A loop phenylalanine, with three antibody side chains gathered around it in the starting model, marked the binding site on the cell-cycle regulation histidine triad (HIT) protein from Bacillota.

Target sequence: MSNNDNCVFCNPENEKRQNEILSNESCIFFQMPQEILIGSGLIVPRRHRVNVFELTDKEWNDTFSLVKEVKEHLDRLHNPDGYNLQWNTNGAAGQHLFHSHLHVIPRFVDEPLVGKDLRSFLGKEDNRRKSVV

Starting antibody Fv: VH: QVQLVQSGAEVKKPGSSVKVSCKASGGSVKYSAIHWVRQAPGQGLEYLGYINFYEDYANYNEKFKGRVTITADKSTSTAYMELSSLRSEDTAVYYCARSNLNTQDLGPDYWGQGTMVTVSS VL: DVVMTQSPLSLPVTLGQPASISCRSSQSLLDEFGDYALYWFQQRPGQSPRRLIYKASDRFSGVPDRFSGSGSGTDFTLKISRVEAEDVGVYYCMQAVEFPYTFGQGTKLEIK

Predicted starting complex, target first:
Amino acid sequence: MSNNDNCVFCNPENEKRQNEILSNESCIFFQMPQEILIGSGLIVPRRHRVNVFELTDKEWNDTFSLVKEVKEHLDRLHNPDGYNLQWNTNGAAGQHLFHSHLHVIPRFVDEPLVGKDLRSFLGKEDNRRKSVV
Amino acid sequence: QVQLVQSGAEVKKPGSSVKVSCKASGGSVKYSAIHWVRQAPGQGLEYLGYINFYEDYANYNEKFKGRVTITADKSTSTAYMELSSLRSEDTAVYYCARSNLNTQDLGPDYWGQGTMVTVSS
Amino acid sequence: DVVMTQSPLSLPVTLGQPASISCRSSQSLLDEFGDYALYWFQQRPGQSPRRLIYKASDRFSGVPDRFSGSGSGTDFTLKISRVEAEDVGVYYCMQAVEFPYTFGQGTKLEIK
């Protein structure tokens, strides 16, 4: 039995709360219920690719095509004021599921953290690297 | 069908070190993380850290500040936890547990049998 | 660190009766995927912990359907619909939303 047989993106029926919303030949946009990041979801390749750097050219192009469709869909449903699009690659960057997934995160002007991005949190002095030798 | 088999019990003096092994079998080890959790006699569970077999990345509970080292040997599908500068309060059963890196489920699913480490003067 | 608080800490139950264990967290356990990263483990006397529930409400493989989990946000519950003799042990909740992962104090279930 391989890890691919247990992967929730390779075998979507293994996660019942995950809804397939949109898809194309190579990729699927999944959503889970969200209380805080309203409308957030994941674009994933159908094939098991560990991270974004393993995507084929076709998968890359299909990801780009699908994100545009996803944006139109989320614009109609939620009318967000902006988006973050994000892959995390490897544990040091917070990757915990090793099937490539592009986070699509709608943002709204009434958020307490409006205008904050990844750099706002990672660029703080207390995140200075400790091993400089 | 995943199994985790740990090394045998150890009796140690204060100030020494202990290294506990955890051999994983069944299922795919490549996409696994191994967590380390301990339990002092009559007490609850305390989380030490984990190691990710895929990228050999370890993360540690700050409480154990430089005393704990977690490593892995992919060729033998074995993770190791080493605790140094042992004190009597480190007397505990040390468990390893696995999680699947191909799911949105980060927590332990299968546990090893435990390794009793006794630290006595 | 996220603080996990269980109640009760001791739970005597008559055989065949229901049991309920509460777990409260110091912050929301909602993760980036929209799941609650809340787990329940059972530790029978002299044994390793065993996973019962993950994602707050999903039963793990091989766990009897008399075990159920529920809750959201910061408040979660494990229920046993009809306690059996083999259910004696200590039950722990655990969060995996923020490292280091943390456990509740444990609830000792006894037959009385």
């Amino acid at each position: 039995m391989s890890n691919n047989d247990n992967c929730v993106f390779c075998n979507p029926e293994n996660e019942k709360r995950q809804n397939e919303i949109l898809s194309n030949e190579s990729c699927i946009f999944f959503q889970m219920p969200q209380e805080i990041l309203i409308g957030s979801g994941l674009i994933v390749p159908r094939r098991h690719r560990v991270n974004v750097f393993e995507l084929t050219d076709k998968e890359w192009n299909d990801t780009f095509s699908l994100v545009k469709e996803v944006k139109e869909h989320l614009d109609r449903l939620h009318n967000p004021d902006g988006y973050n699009l994000q892959w995390n690659t490897n544990g040091a960057a917070g990757q915990h599921l090793f099937h490539s997934h592009l986070h699509v995160i709608p943002r709204f002007v009434d958020e307490p953290l409006v205008g904050k991005d990844l750099r706002s949190f990672l660029g703080k002095e207390d995140n200075r690297r400790k091993s400089v030798v | 069908q995943v199994q985790l088999v740990q090394s045998g019990a150890e009796v140690k003096k204060p100030g020494s070190s202990v290294k506990v092994s955890c051999k994983a079998s069944g299922g795919s080890v490549k996409y696994s993380a191994i967590h380390w959790v301990r339990q002092a006699p009559g007490q609850g569970l305390e989380y030490l850290g984990y190691i990710n077999f895929y990228e050999d990345y370890a993360n540690y509970n700050e409480k154990f500040k430089g005393r704990v080292t977690i490593t892995a040997d992919k060729s033998t599908s074995t993770a190791y936890m080493e605790l140094s500068s042992l004190r009597s309060e480190d007397t505990a059963v040390y468990y390893c547990a696995r999680s699947n890196l191909n799911t949105q489920d980060l927590g332990p699913d299968y546990w090893g049998q435990g390794t009793m480490v006794t630290v006595s003067s | 660190d996220v603080v996990m608080t269980q109640s009760p800490l001791s739970l005597p139950v008559t055989l065949g009766q229901p049991a309920s264990i509460s777990c409260r967290s110091s912050q929301s356990l909602l993760d980036e995927f929209g799941d609650y990263a809340l787990y329940w483990f059972q530790q029978r006397p002299g044994q390793s912990p065993r996973r019962l529930i993950y994602k707050a409400s999903d039963r793990f493989s091989g766990v009897p359907d008399r075990f159920s989990g529920s809750g959201s946000g910061t408040d979660f519950t494990l229920k046993i619909s009809r306690v059996e003799a083999e259910d004696v042990g200590v039950y722990y909740c655990m969060q995996a939303v923020e490292f280091p992962y943390t456990f509740g104090q444990g609830t000792k279930l006894e037959i009385k």

All structures and binding outcomes described here came from computation, not measurement. Numbering is sequential along each chain, with H: and L: marking the binder's heavy and light chains and target residues left unprefixed.

Round 1 paired H:Q104→V with L:S57→Q. The CDR-H3 glutamine had rested against V8, F9 and L97 and hydrogen-bonded to Q18, while the serine had no lasting contact. The predicted verdict was neutral for binding, so the start remained the running best. Both new residues only grazed the target, and H:T103 lost contact with V8. The contacts did not explain why these losses were tolerated.

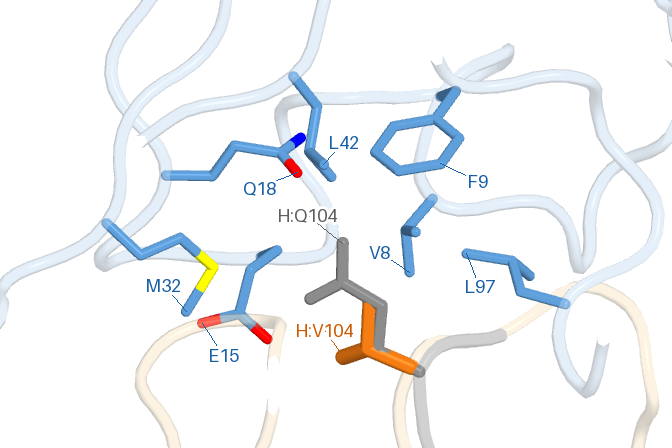
H:Q104→V near V8, F9, Q18 and L97, with the old side chain gray, the new one orange and target residues blue. The close-ups each come from a single predicted structure, whose polar contacts are dashed; the description keeps to bonds found in a majority of the models.

Round 2 combined H:E55→Y and L:K55→D. The CDR-H2 glutamate had touched N90 and F98 and hydrogen-bonded to the G91 backbone; the CDR-L2 lysine had formed a salt bridge with E15. The variant's modelled grip was looser, and it was dropped. Neither new residue could be placed reliably. Crowding by tyrosine and repulsion between aspartate and E15 were both plausible causes.

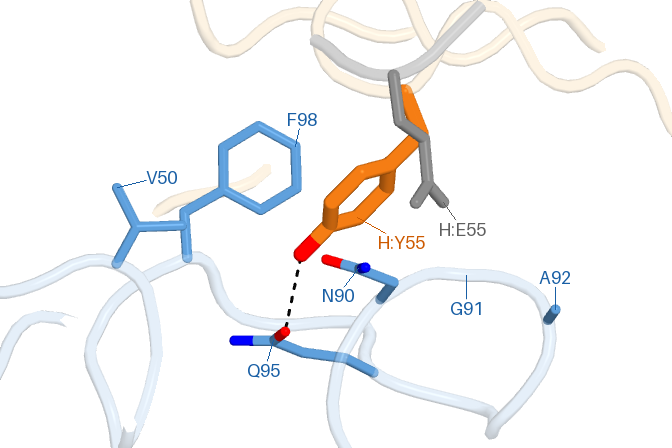
H:E55→Y beside N90, G91 and F98.

Round 3 made L:D58→N, at a CDR-L2 aspartate that paired with R17 but lay near the like-charged E15. The computed outcome was flat for binding, and the aspartate stayed. Asparagine made no persistent contact, so losing an attraction and a repulsion together may have balanced out.

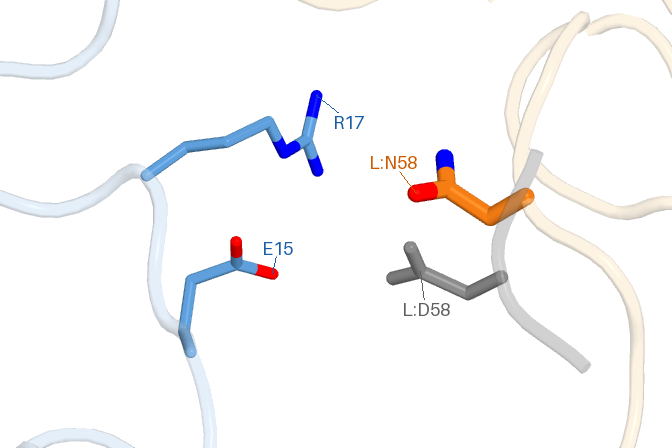
L:D58→N with E15 and R17.

Round 4 joined H:G27→I, at a CDR-H1 glycine with no regular partner, to H:E55→Y, at the glutamate against N90, G91 and F98. The model suggested that the pair loosened binding, and neither was kept. Their placement was uncertain. Suspicion fell on the tyrosine shared with round 2, although it was never tested alone.

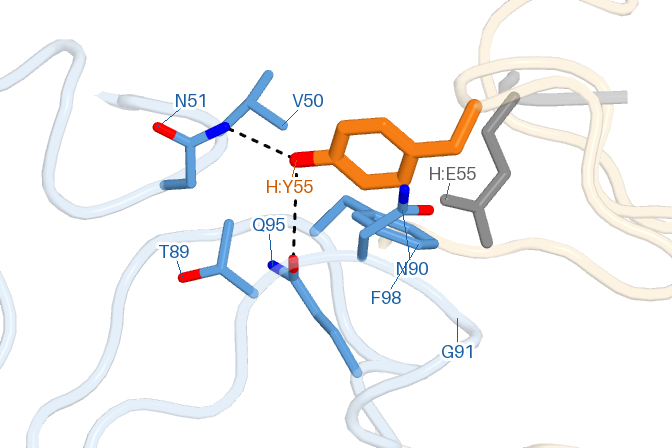
H:E55→Y among V50, N90, G91 and F98.

Round 5 introduced L:D35→N in CDR-L1, where the aspartate had formed a salt bridge with R17 close to E15. The replacement made predicted binding stronger and entered the running best. Asparagine hydrogen-bonded to R17, while H:Q104 lost its packing against L97. The neutral amide probably relieved repulsion from E15 while, unlike the one in round 3, still holding the arginine.

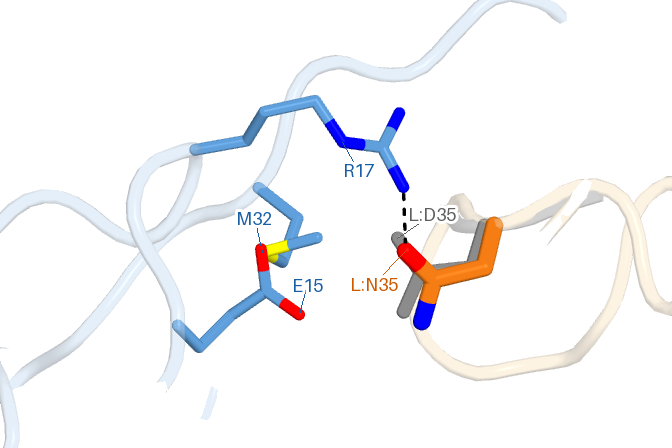
L:D35→N with E15, R17 and M32.

Round 6 tested L:F33→V, at a CDR-L1 ring lying against L42 and L97. The computed verdict was destabilizing for binding, and phenylalanine was retained. Valine reached only L42, although H:Q104 regained L97. The smaller side chain likely could not span both leucines.

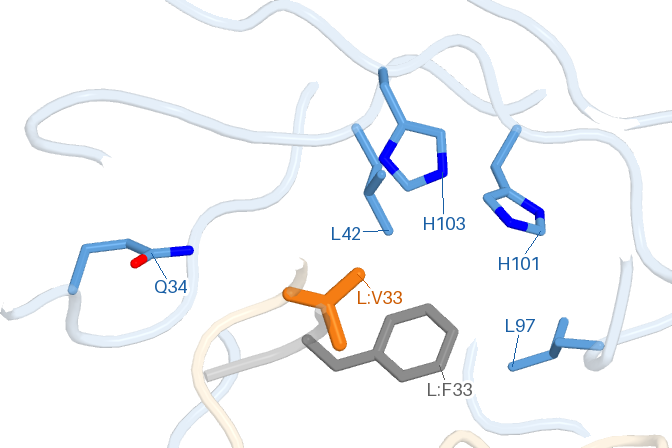
L:F33→V near L42, L97, H101 and H103.

Round 7 made L:Y36→N, removing a CDR-L1 tyrosine that leaned on E35 and hydrogen-bonded to it. The predicted grip was no tighter or looser, and the running best stood. Asparagine did not engage the target, suggesting that the tyrosine's contacts contributed little on balance.

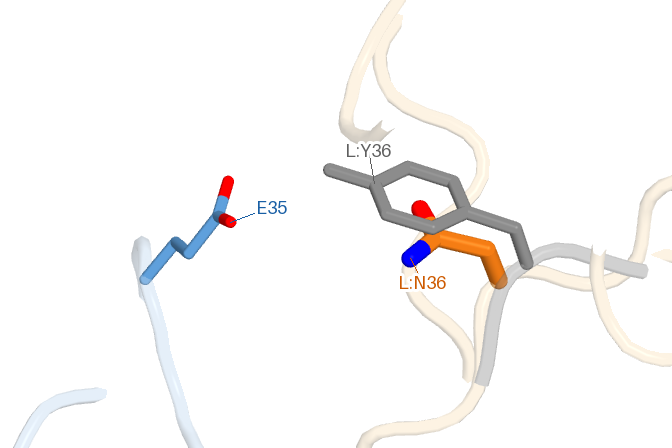
L:Y36→N next to E35.

Round 8 tried L:G34→V, where the CDR-L1 glycine had only brushed M32, P33 and Q34. Against the running best, computed binding was level, so glycine stayed. Valine settled against M32 and Q34, H:Q104 met L97, and L:E32 hydrogen-bonded to H96. These gains were perhaps offset as L:L30 left I36 and L:Y36 lost its bond to E35.

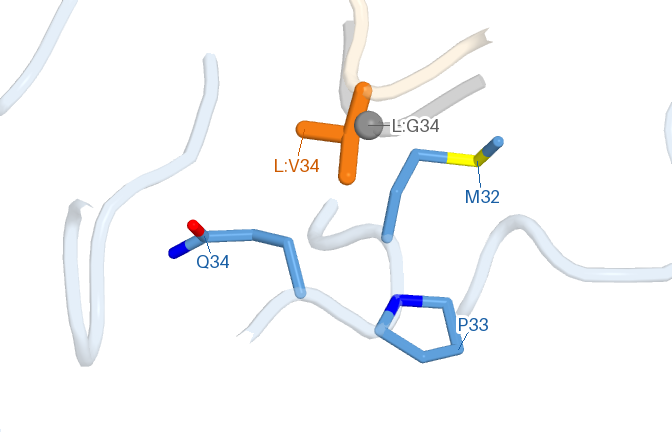
L:G34→V beside M32, P33 and Q34.

Round 9 placed H:G27→K at the unengaged CDR-H1 glycine. The modelled complex suggested no change in binding, and the replacement was not carried forward. Lysine also found no stable partner, consistent with a position outside the interface.

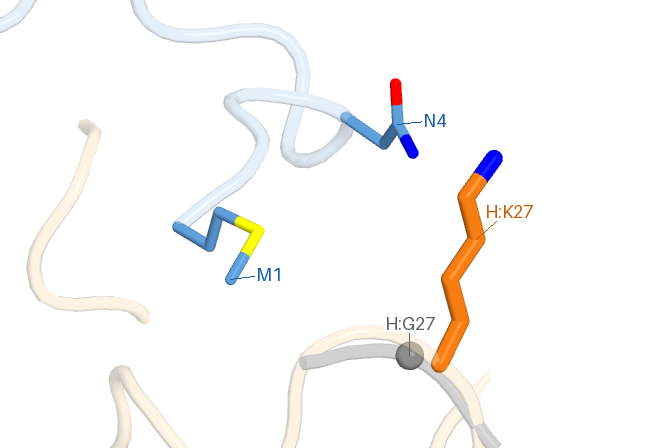
H:G27→K with M1 and N4.

Round 10 examined L:G34→K, at the glycine skimming M32, P33 and Q34. Lysine made predicted binding weaker and was discarded. It lay against M32 and Q34 and gained a backbone hydrogen bond with R17, but H:Q104 lost Q18, L:L30 lost I36 and L:F33 lost L42. Since valine had been tolerated, lysine's length or charge probably unsettled the surrounding contacts.

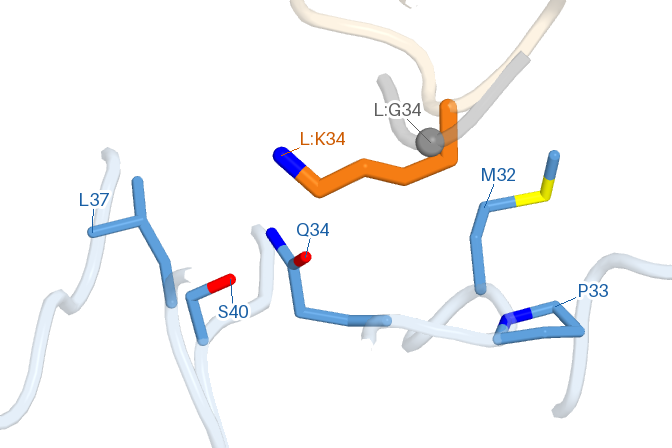
L:G34→K among M32, P33, Q34 and L37.

Round 11 made H:T103→S in CDR-H3, where threonine lightly touched N6, V8 and L97. The predicted effect was neutral, leaving the running best unchanged. Serine still grazed V8 and L97, and H:N100 gained a hydrogen bond to the N6 backbone. The threonine methyl group appeared dispensable.

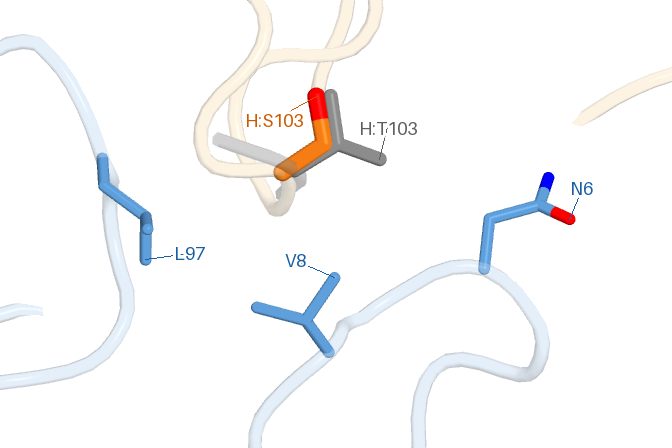
H:T103→S near N6, V8 and L97.

Round 12 returned to the contact-free CDR-H1 glycine with H:G27→N. The variant's expected hold was about the same, and glycine again stayed. Like lysine, asparagine formed no lasting contact, which probably accounted for the indifference.

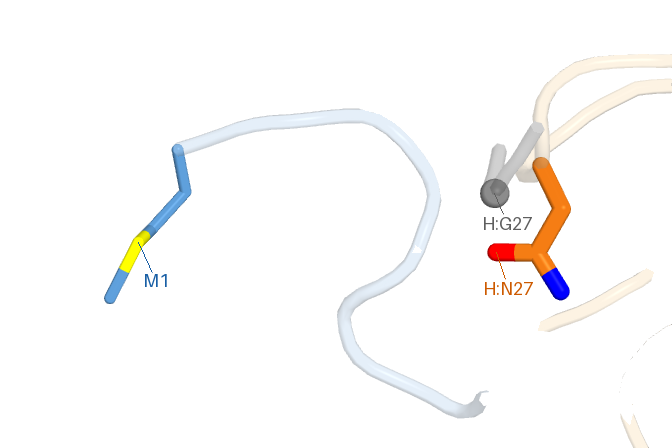
H:G27→N with M1.

Round 13 tested L:F33→I, at the ring covering L42 and L97. The computed outcome was negative for binding, and the variant was set aside. Isoleucine merely skimmed M32, Q34 and H103. A new salt bridge from H:E62 to K130 and packing of H:N102 against N4 evidently did not compensate. Together with valine, this implied that hydrophobicity was insufficient without the ring's reach or shape.

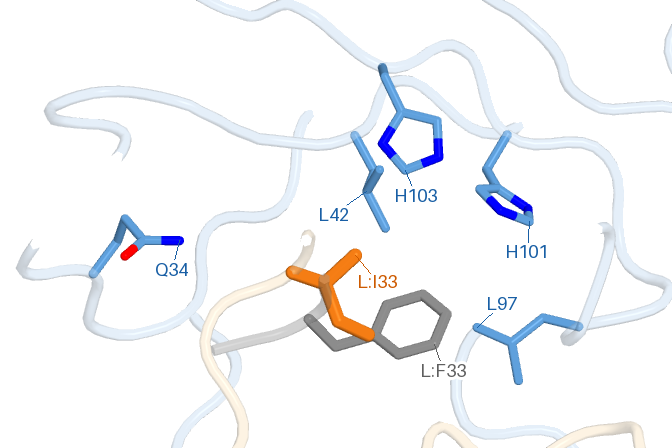
L:F33→I among Q34, L42, L97 and H103.

Round 14 combined H:L101→Q and H:N102→L in CDR-H3. The original leucine had lain against F98 and the asparagine against C7, with main-chain hydrogen bonds to F98 and V8 respectively. The model suggested far tighter binding, and both replacements joined the running best. Those contacts survived, while the new glutamine hydrogen-bonded to the H96 backbone and the new leucine also reached N6 and F98. H:Q104 lost its packing against V8. Fuller nonpolar burial, the added hydrogen bond or both may have been responsible, as neither replacement was tested separately.

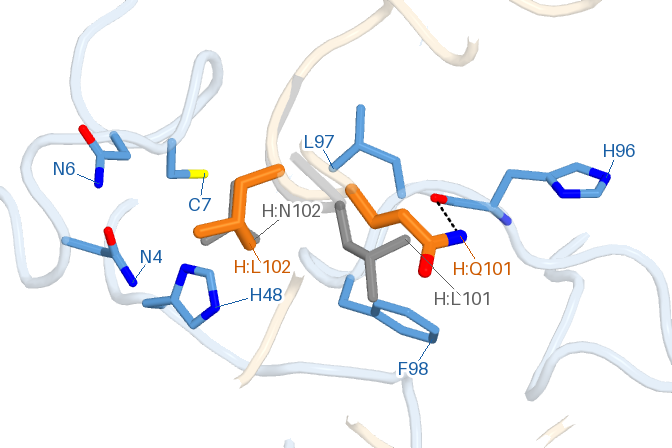
H:L101→Q and H:N102→L with N6, C7, H96 and F98.

Round 15 shortened a CDR-H2 side chain with H:E55→D; the glutamate had been touching N90 and hydrogen-bonding to the G91 backbone. Aspartate made predicted binding stronger and was kept. It preserved both contacts, while H:Q101 lost its bond to H96, L:E32 left H103 and L:F33 left H101. The contacts did not explain the gain, though a shorter side chain may have sacrificed less freedom on binding.

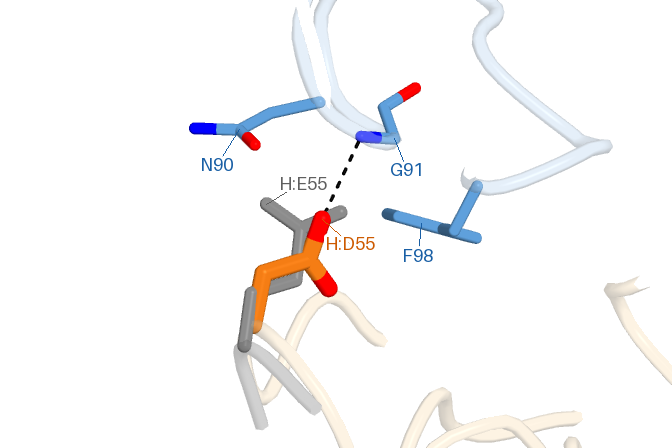
H:E55→D beside N90, G91 and F98.

The best design overall carried L:D35→N, H:L101→Q, H:N102→L and H:E55→D. It was predicted to bind far better than the start, with a confidently modelled interface.

Final sequence: VH: QVQLVQSGAEVKKPGSSVKVSCKASGGSVKYSAIHWVRQAPGQGLEYLGYINFYDDYANYNEKFKGRVTITADKSTSTAYMELSSLRSEDTAVYYCARSNQLTQDLGPDYWGQGTMVTVSS VL: DVVMTQSPLSLPVTLGQPASISCRSSQSLLDEFGNYALYWFQQRPGQSPRRLIYKASDRFSGVPDRFSGSGSGTDFTLKISRVEAEDVGVYYCMQAVEFPYTFGQGTKLEIK

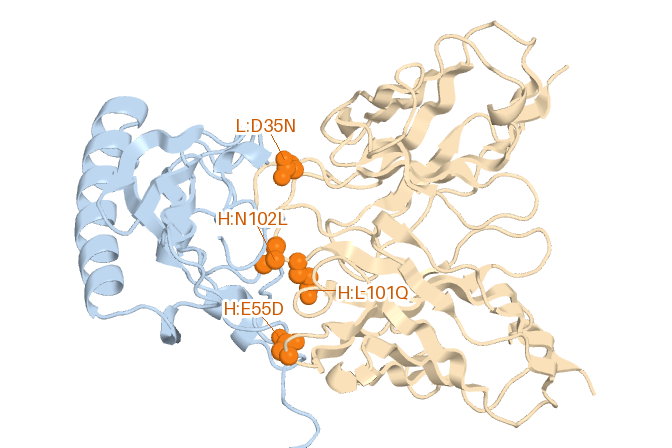
The whole final complex, with the target pale blue, the binder pale orange and side chains that differ from the start as orange spheres.

The predictions favored a binder whose CDR-H3 hydrogen-bonded to the backbones of V8 and F98, carrying polar H:Q101 together with nonpolar H:L102, while H:Y31 and H:Y54 covered V50 and F98. They preferred a short acid at H:55 beside N90 and G91, an aromatic ring at L:33 across L42 and L97, and a neutral amide at L:35 near E15 and R17. The single replacements tried at H:27, H:103, L:36 and L:58 made little difference. The models argued against valine or isoleucine at L:33 and lysine at L:34 and, less certainly because the replacements came in pairs, against tyrosine at H:55 or an acid in place of L:K55 opposite E15.